# Nanobody mutations at a helical site on tryptophanase

The site on this tryptophanase from Mycobacteriaceae posed a problem of mixed chemistry. Its mostly helical surface set aromatic and aliphatic side chains beside polar and charged ones, which are costly to bury without a partner. The binder was a 115-residue nanobody (VHH).

Target sequence, possibly a single domain: MKATDRPRESTLAWDLIDHVREHLTDGERNTAFIALGVEDYPPVFRCVLEVVVRERISLPEEMVGQLRGWLEDYDRHRDFGTILARALGEPSS

Starting nanobody: QLQLVESGGGLVQAGGSMRLSCAASRNIDSYFAGWHRQAPGKQRELVAKIFLDDTGYADSVKGRFTISRDNTKNTVYLQMNSLKVEDTAVYYCAAIDRYDFQRYWGQGTQVTVSS

The two are predicted to dock like this:
Amino acid sequence: MKATDRPRESTLAWDLIDHVREHLTDGERNTAFIALGVEDYPPVFRCVLEVVVRERISLPEEMVGQLRGWLEDYDRHRDFGTILARALGEPSS
Amino acid sequence: QLQLVESGGGLVQAGGSMRLSCAASRNIDSYFAGWHRQAPGKQRELVAKIFLDDTGYADSVKGRFTISRDNTKNTVYLQMNSLKVEDTAVYYCAAIDRYDFQRYWGQGTQVTVSS
Repeated sequence: MKATDRPRESTLAWDLIDHVREHLTDGERNTAFIALGVEDYPPVFRCVLEVVVRERISLPEEMVGQLRGWLEDYDRHRDFGTILARALGEPSS
Repeated sequence: QLQLVESGGGLVQAGGSMRLSCAASRNIDSYFAGWHRQAPGKQRELVAKIFLDDTGYADSVKGRFTISRDNTKNTVYLQMNSLKVEDTAVYYCAAIDRYDFQRYWGQGTQVTVSS
């Protein structure tokens, strides 16, 4: 992860949290905000996607596109494929 | 809206000590707070964090730096002991609101460690 990628990844992480924040449990809120604080964004994405699956939240298509673009670096974030598919309603969950 | 102001930086000899302060414009008891640093030509790195009573440190400063806070003064501290030339950097205070997820930065304070 390079400095030029951090603003896009950071913006997405903050936007996703804002989208689901009213649905976060206290534990999820703590996980997400600590991860944001240390600028470690994959745990934020994982947290949000788990909330989206649990609560059946619709993600805006813009956010879906940004998540798919972020996953192009999958070798750094390889634990997301299954949960992203589930969050999008795809059969591989 | 939240303002963070760092102070306490300056010039110090290697092996010396220095205490940085980060004064917040309002109560930050529920915030994640941290100290970051950026040395010339390097990326900014988190060196210490505090949330409630949970603290953490980068390996490069563990045992030498201590983060703490005084909630009655809305202030977060970084006590830096056994300073090394490699600790030379601009030090930034940062805080994140747990509920609206807003991130705030101070303007930074220079720490220069001479041999």

All structures and outcomes below were computed from predictions of the interface, and none was measured. Residues are numbered sequentially along each chain, without an antibody numbering scheme. Each step was compared with the working design, meaning the best design up to that point.

## Step 1: p.Phe51Asp and p.Tyr99Glu

Combining p.Phe51Asp in CDR2 with p.Tyr99Glu in CDR3 made the nanobody less likely to bind, by the model. Both mutations exchanged an aromatic ring for a carboxylate. Neither the starting design nor the variant could be placed reliably on the target, so contacts offered no explanation. The pair was dropped.

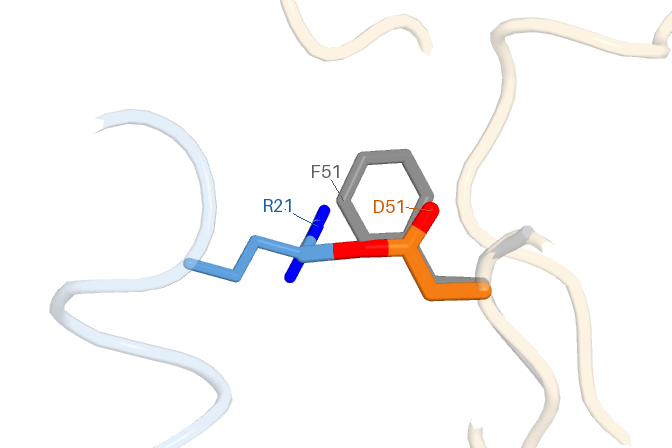
Close-up of p.Phe51Asp with target Arg21, the old binder overlaid on the new pose, showing the old side chain in gray, the new in orange and the target in blue. Throughout, dashed lines are the polar contacts of just the one model drawn; only those that persist from model to model count as bonds in the text.

## Step 2: p.Arg98Leu

The CDR3 mutation p.Arg98Leu was expected to reduce affinity. It replaced a positively charged hydrogen-bond donor with a branched hydrocarbon, but the binding geometry remained too uncertain to suggest a cause. The starting design stood.

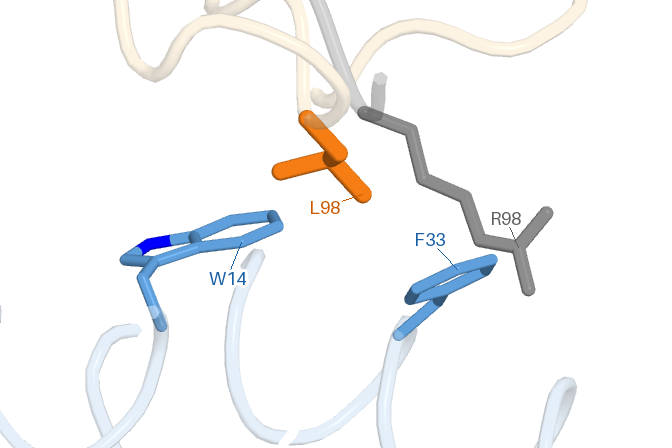
The p.Arg98Leu mutation with target Trp14 and Phe33, the old binder overlaid on the new pose.

## Step 3: p.Ser30Asp and p.Arg103Ala

With p.Ser30Asp in CDR1 and p.Arg103Ala in CDR3, predicted affinity fell. Both made the binder more negative, although no dependable pose linked this to the result. Neither was kept.

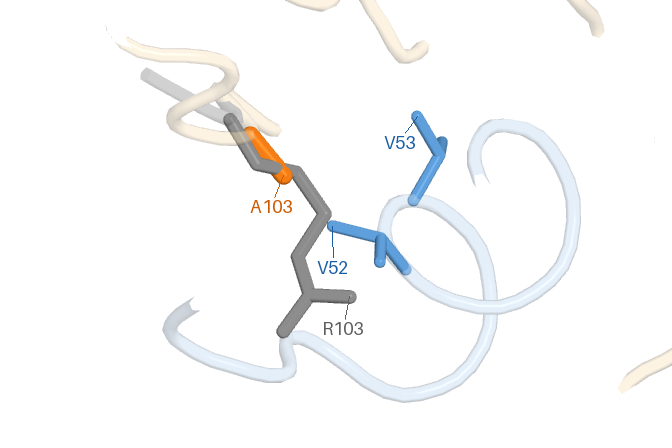
The p.Arg103Ala mutation with target Val52 and Val53, the old binder overlaid on the new pose.

## Step 4: p.Phe101Leu

The CDR3 mutation p.Phe101Leu made the nanobody far more likely to bind, by the model. A well-defined pose emerged, in which binder Leu101 nestled among target Ile17, Arg29, Ala32, Phe33 and Leu36 and formed a backbone hydrogen bond with target Arg21.

Leucine probably fitted this largely nonpolar hollow better than the larger, rigid phenyl ring, although the earlier design offered no reliable contacts for comparison. The variant became the working design.

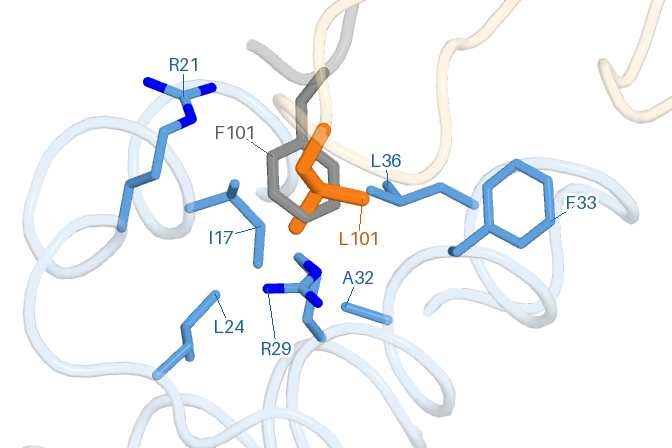
The p.Phe101Leu mutation with target Ile17, Arg21, Leu24, Arg29, Ala32, Phe33 and Leu36.

## Step 5: p.Arg98Leu and p.Arg103Phe

Together, p.Arg98Leu and p.Arg103Phe in CDR3 were expected to reduce affinity sharply. Binder Arg98 had hydrogen-bonded to target Asn30 and lain against target Phe33, while binder Arg103 had rested on target Trp14. The variant had no dependable pose and was discarded.

Arginine can stack on aromatic rings while donating hydrogen bonds, a combination the nonpolar replacements lacked. Either mutation could have caused the loss.

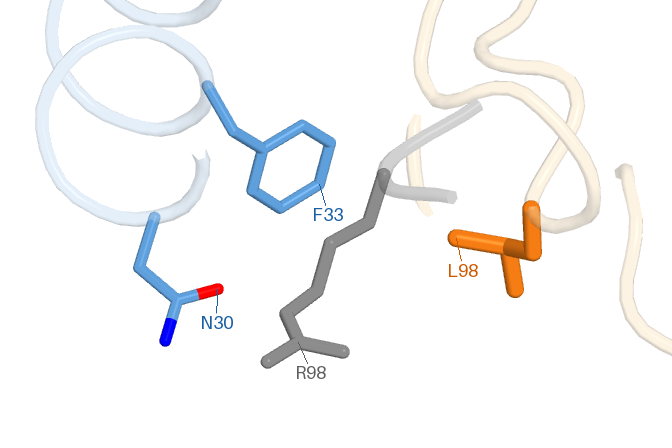
The p.Arg98Leu mutation with target Asn30 and Phe33, the variant overlaid on the earlier pose.

## Step 6: p.Ser30Asp and p.Gln102Arg

Pairing p.Ser30Asp in CDR1 with p.Gln102Arg in CDR3 was expected to enhance affinity. Binder residue 30 only grazed target Phe33, before and after. Binder Gln102 had brushed target Trp14 and Arg21, whereas Arg102 packed against that arginine despite their shared charge.

Arginine side chains can stack, so closer packing may have outweighed repulsion, but neither mutation was isolated. Both entered the working design.

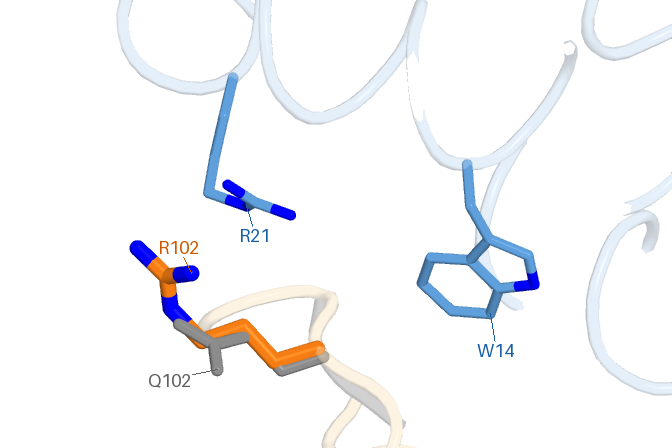
The p.Gln102Arg mutation with target Trp14 and Arg21.

## Step 7: p.Phe51His

After p.Phe51His in CDR2, the nanobody was about as likely to bind, by the model. Binder Phe51 had contacted target Phe33 and Ile34, and histidine retained only Phe33. A smaller, more polar aromatic ring apparently sufficed. The working design kept phenylalanine.

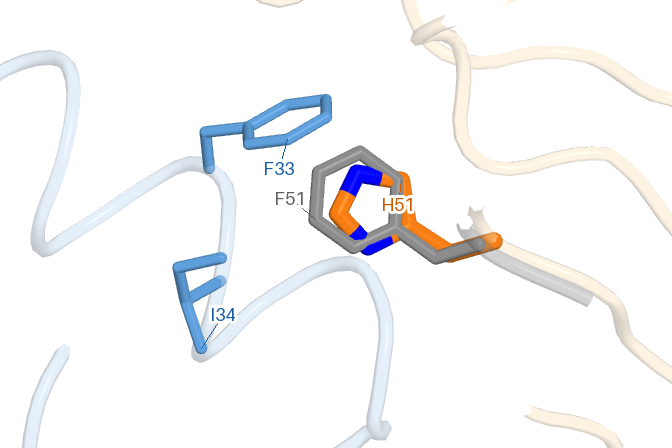
The p.Phe51His mutation with target Phe33 and Ile34.

## Step 8: p.Phe32Met and p.Asp100Thr

Introducing p.Phe32Met in CDR1 and p.Asp100Thr in CDR3 left predicted affinity essentially unchanged. Binder Phe32 had covered target Phe33, Gly37 and Val38, and methionine traded Val38 for Ile34. Binder Thr100 preserved the backbone hydrogen bond with target Arg21. Elsewhere, binder Phe51 lost contact with target Ile34, and binder Leu101 with target Ala32.

Flexible, nonpolar methionine seemed a workable substitute for the ring in this pairing. Neither mutation was adopted.

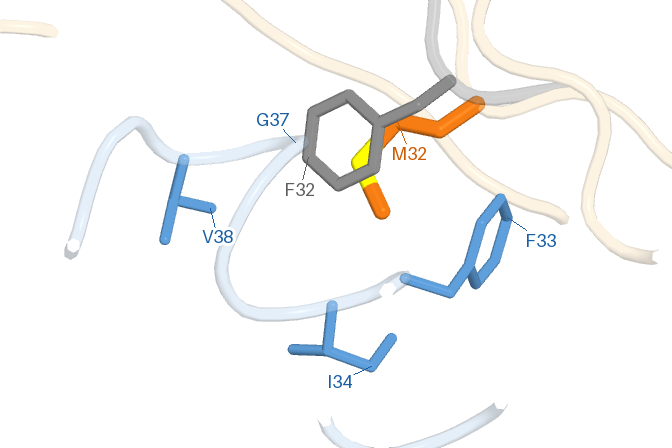
The p.Phe32Met mutation with target Phe33, Ile34, Gly37 and Val38.

## Step 9: p.Ile28Leu and p.Asp54Ser

With p.Ile28Leu in CDR1 and p.Asp54Ser in CDR2, the nanobody was more likely to bind, by the model. Neither position touched the target consistently in either design, so contacts did not explain the gain. An indirect effect on loop shape or charge was possible. Both mutations were carried forward.

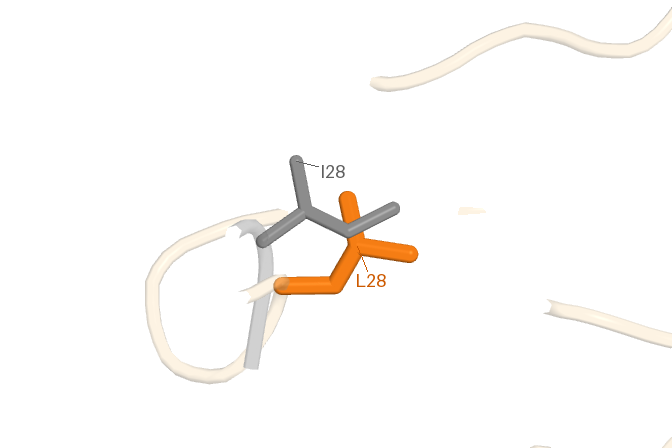
The p.Ile28Leu mutation, with no target residue near enough to be drawn.

## Step 10: p.Phe51Asn

The CDR2 mutation p.Phe51Asn was expected to reduce affinity greatly. Packing against target Phe33 and Ile34 disappeared, and asparagine found no lasting partner. The pose shifted, and binder Lys49 no longer rested against target Val38.

Since histidine had been tolerated, loss of the ring seemed a better explanation than polarity alone. The mutation was rejected.

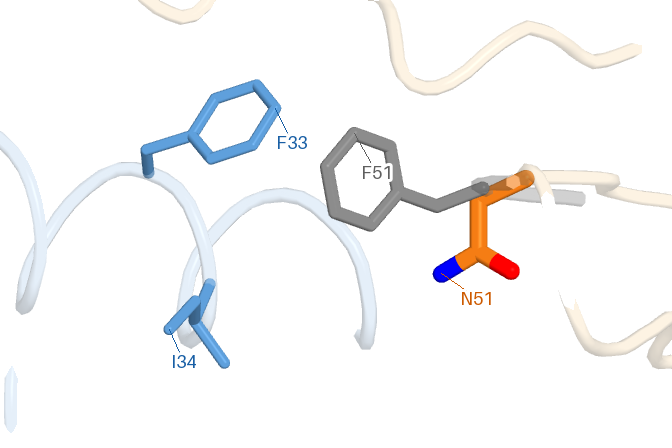
The p.Phe51Asn mutation with target Phe33 and Ile34.

## Step 11: p.Phe51Met and p.Asp100Thr

Combining p.Phe51Met in CDR2 with p.Asp100Thr in CDR3 made binding far less likely, by the model. Binder Met51 reached target Phe33 but lost Ile34, and binder Leu101 lost target Ala32. Binder Thr100 kept the backbone hydrogen bond with target Arg21.

The same contact losses had been tolerated in step 8, which also included Thr100, so they explained little. Methionine may have been a poor replacement for the ring here, although it was not tested alone. The working design was unchanged.

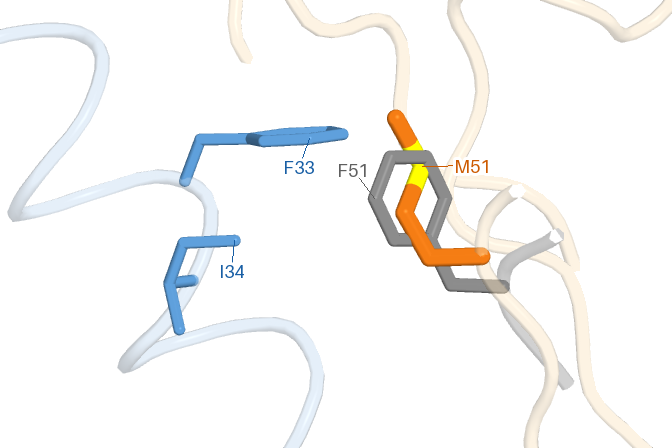
The p.Phe51Met mutation with target Phe33 and Ile34.

## Step 12: p.Arg98Ala and p.Tyr99Phe

The CDR3 mutations p.Arg98Ala and p.Tyr99Phe lowered predicted affinity steeply. Binder Arg98 had engaged target Asn30 and Phe33, and binder Tyr99 had made a backbone hydrogen bond with target Arg29. The variant could not be positioned reliably and was set aside.

Phenylalanine could in principle keep a backbone bond, making the truncated arginine the likelier cause, though the missing tyrosine hydroxyl might also have mattered.

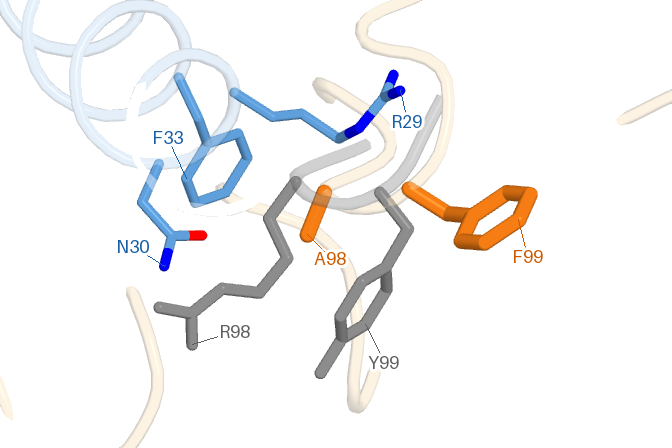
The p.Arg98Ala and p.Tyr99Phe mutations with target Arg29, Asn30 and Phe33.

## Step 13: p.Lys49Phe and p.Arg102Phe

A variant carrying p.Lys49Phe in CDR2 and p.Arg102Phe in CDR3 was less likely to bind, by the model. Binder Lys49 had leaned on target Val38 and hydrogen-bonded to its backbone. In a different pose, Phe49 instead met target Asn30, Phe33 and Ile34, while binder residue 102 left target Arg21 and found no steady partner.

The new nonpolar contacts apparently failed to compensate for the original arrangement. Both mutations were dropped.

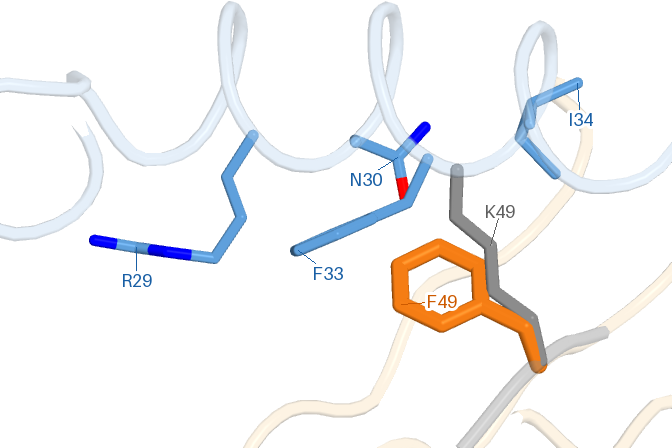
The p.Lys49Phe mutation with target Arg29, Asn30, Phe33 and Ile34, the old binder overlaid on the new pose.

## Step 14: p.Phe32Asn and p.Arg102Trp

Together, p.Phe32Asn in CDR1 and p.Arg102Trp in CDR3 were expected to reduce affinity severely, and the pose became uncertain. A small amide may have been unable to cover target Phe33, Gly37 and Val38 as binder Phe32 had, or bulky tryptophan may have fitted poorly beside target Arg21. These causes could not be separated, and neither mutation was retained.

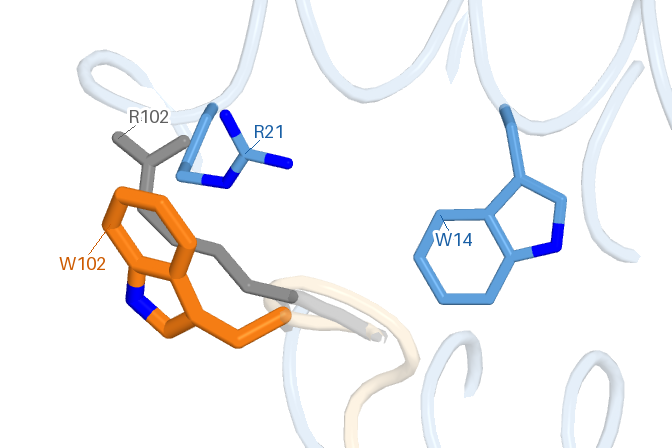
The p.Arg102Trp mutation with target Trp14 and Arg21, the variant overlaid on the earlier pose.

## Step 15: p.Phe32Tyr and p.Ile96Tyr

With p.Phe32Tyr in CDR1 and p.Ile96Tyr in CDR3, binding became much less likely, by the model. Binder Tyr96 kept isoleucine's contacts with target Trp14, Phe33 and Leu36 and added hydrogen bonds to the target backbone at Phe33 and Gly37. Binder Lys49 also gained packing and a hydrogen bond at the target's Gly37 backbone.

However, binder residue 32 lost target Val38, binder Phe51 lost target Ile34, and binder Leu101 lost target Arg29 and Ala32. The added bulk probably disturbed the surrounding fit more than the new bonds could repay. The variant was discarded.

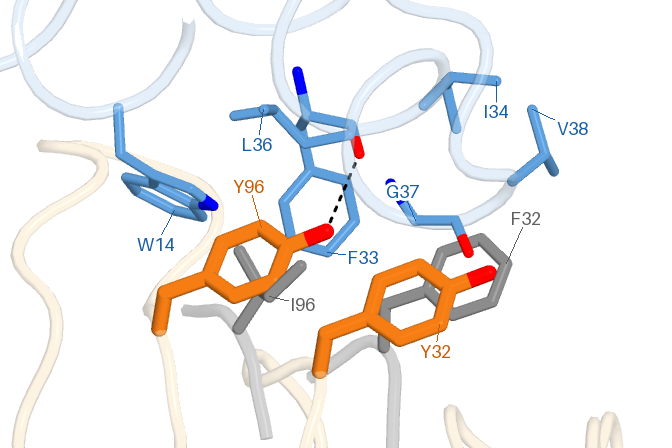
The p.Ile96Tyr and p.Phe32Tyr mutations with target Trp14, Phe33, Ile34, Leu36, Gly37 and Val38.

## Step 16: p.Phe32Thr and p.Leu101Lys

Pairing p.Phe32Thr in CDR1 with p.Leu101Lys in CDR3 caused a large drop in predicted affinity and left no credible pose. Lysine would have brought a charge into the hollow lined by target Ile17, Ala32 and Phe33, close to positive Arg21 and Arg29. Threonine offered less nonpolar surface than binder Phe32. Either could have been responsible, and the working design stood.

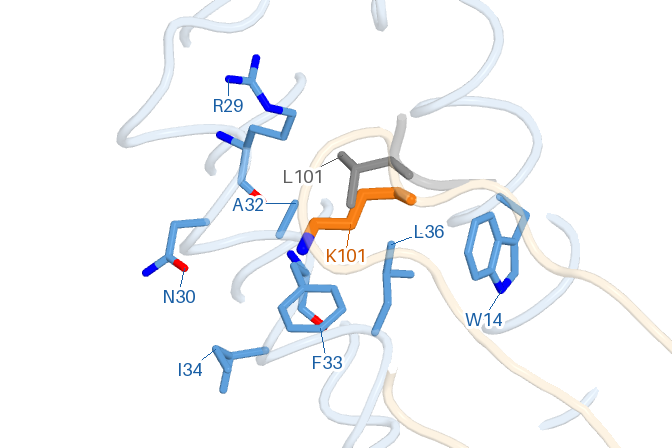
The p.Leu101Lys mutation with target Trp14, Arg29, Asn30, Ala32, Phe33, Ile34 and Leu36, the variant overlaid on the earlier pose.

## Step 17: p.Phe51Ser

The CDR2 mutation p.Phe51Ser made the nanobody far less likely to bind, by the model. As with asparagine, contact with target Phe33 and Ile34 vanished and the binder moved. Serine was presumably too short and polar to cover this patch, and it was not kept.

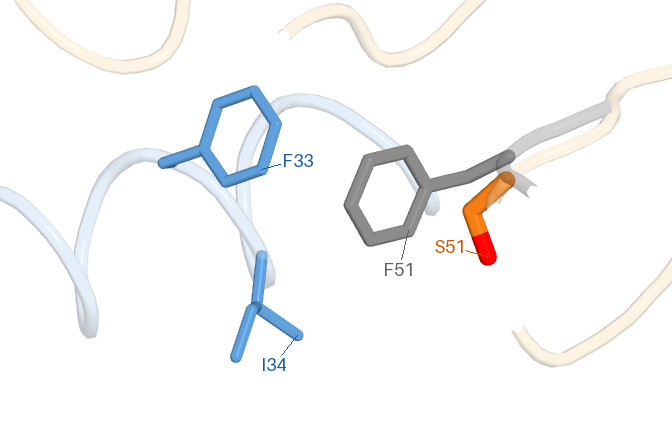
The p.Phe51Ser mutation with target Phe33 and Ile34.

## Step 18: p.Phe51Ile and p.Arg102Tyr

Introducing p.Phe51Ile in CDR2 and p.Arg102Tyr in CDR3 was expected to reduce affinity. Binder Ile51 held target Phe33 but lost Ile34, while binder Tyr102 still lay against target Arg21, now without charge repulsion. Any benefit from that relief may have been outweighed by losing the ring at position 51, though the effects were not separated. The pair was rejected.

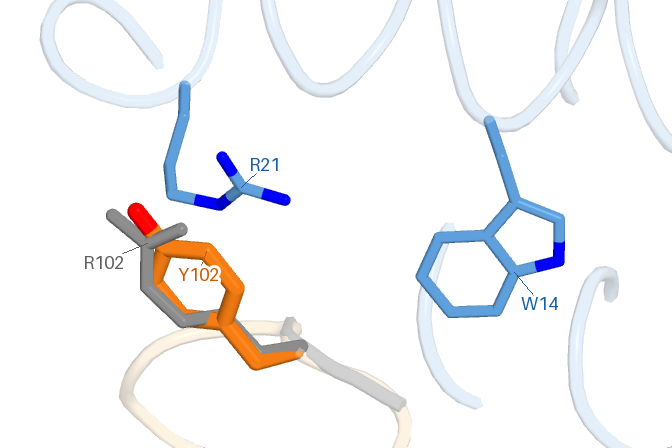
The p.Arg102Tyr mutation with target Trp14 and Arg21.

## Step 19: p.Arg103Ala

The CDR3 mutation p.Arg103Ala was expected to reduce affinity sharply. It removed the side chain that had rested on target Trp14, and the complex was no longer predicted with confidence. This single mutation showed that the modelled interface depended on binder Arg103, plausibly through attraction between its positive charge and the indole ring. Arginine was retained.

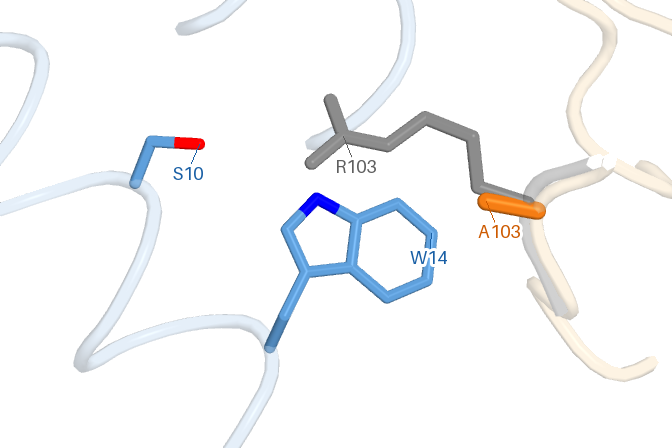
The p.Arg103Ala mutation with target Ser10 and Trp14, the variant overlaid on the earlier pose.

## The final design

The best design overall came from step 9 and carried p.Ile28Leu, p.Ser30Asp, p.Asp54Ser, p.Phe101Leu and p.Gln102Arg. By the model, it was far more likely to bind than the starting nanobody, and its interface was confidently predicted. Beyond the CDRs, framework residues Gln43 and Leu46 touched target Pro7 and Glu39, respectively.

Final nanobody: QLQLVESGGGLVQAGGSMRLSCAASRNLDDYFAGWHRQAPGKQRELVAKIFLDSTGYADSVKGRFTISRDNTKNTVYLQMNSLKVEDTAVYYCAAIDRYDLRRYWGQGTQVTVSS

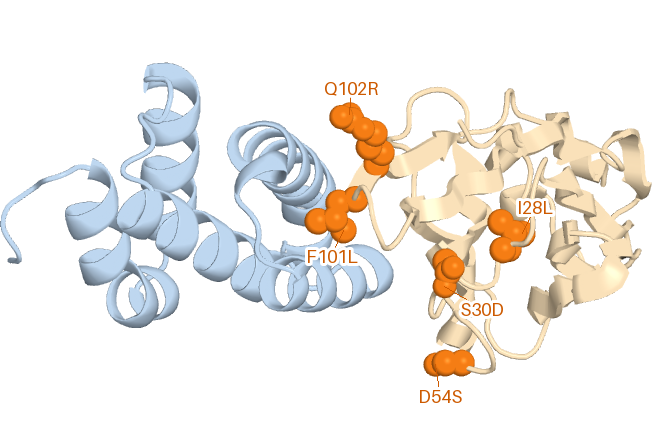
The whole final complex, with the target in pale blue, the binder in pale orange and side chains that differ from the start as orange spheres.

## What the target wants from a binder

The predictions favored close packing around target Phe33, supplied by binder Phe32, Phe51, Ile96, Arg98 and Leu101. The clearest preferences were leucine at 101, an aromatic ring at 51 (phenylalanine or histidine) and arginine at 103 against target Trp14.

With less certainty, paired mutations favored a sizeable nonpolar residue at binder position 32, arginine at 98 to reach target Asn30, lysine at 49 for the backbone of target Val38, and arginine at 102 beside target Arg21. Binder positions 99 to 101 added backbone hydrogen bonds with target Arg29 and Arg21, suggesting that the shape of CDR3 was worth preserving.

The predictions disfavored small polar residues at binder position 51 and truncation at 103. They also disfavored combinations that put small polar residues at 32, a positive charge at 101, or tyrosines at both 32 and 96, where extra hydrogen bonds came with a loss of neighboring packing.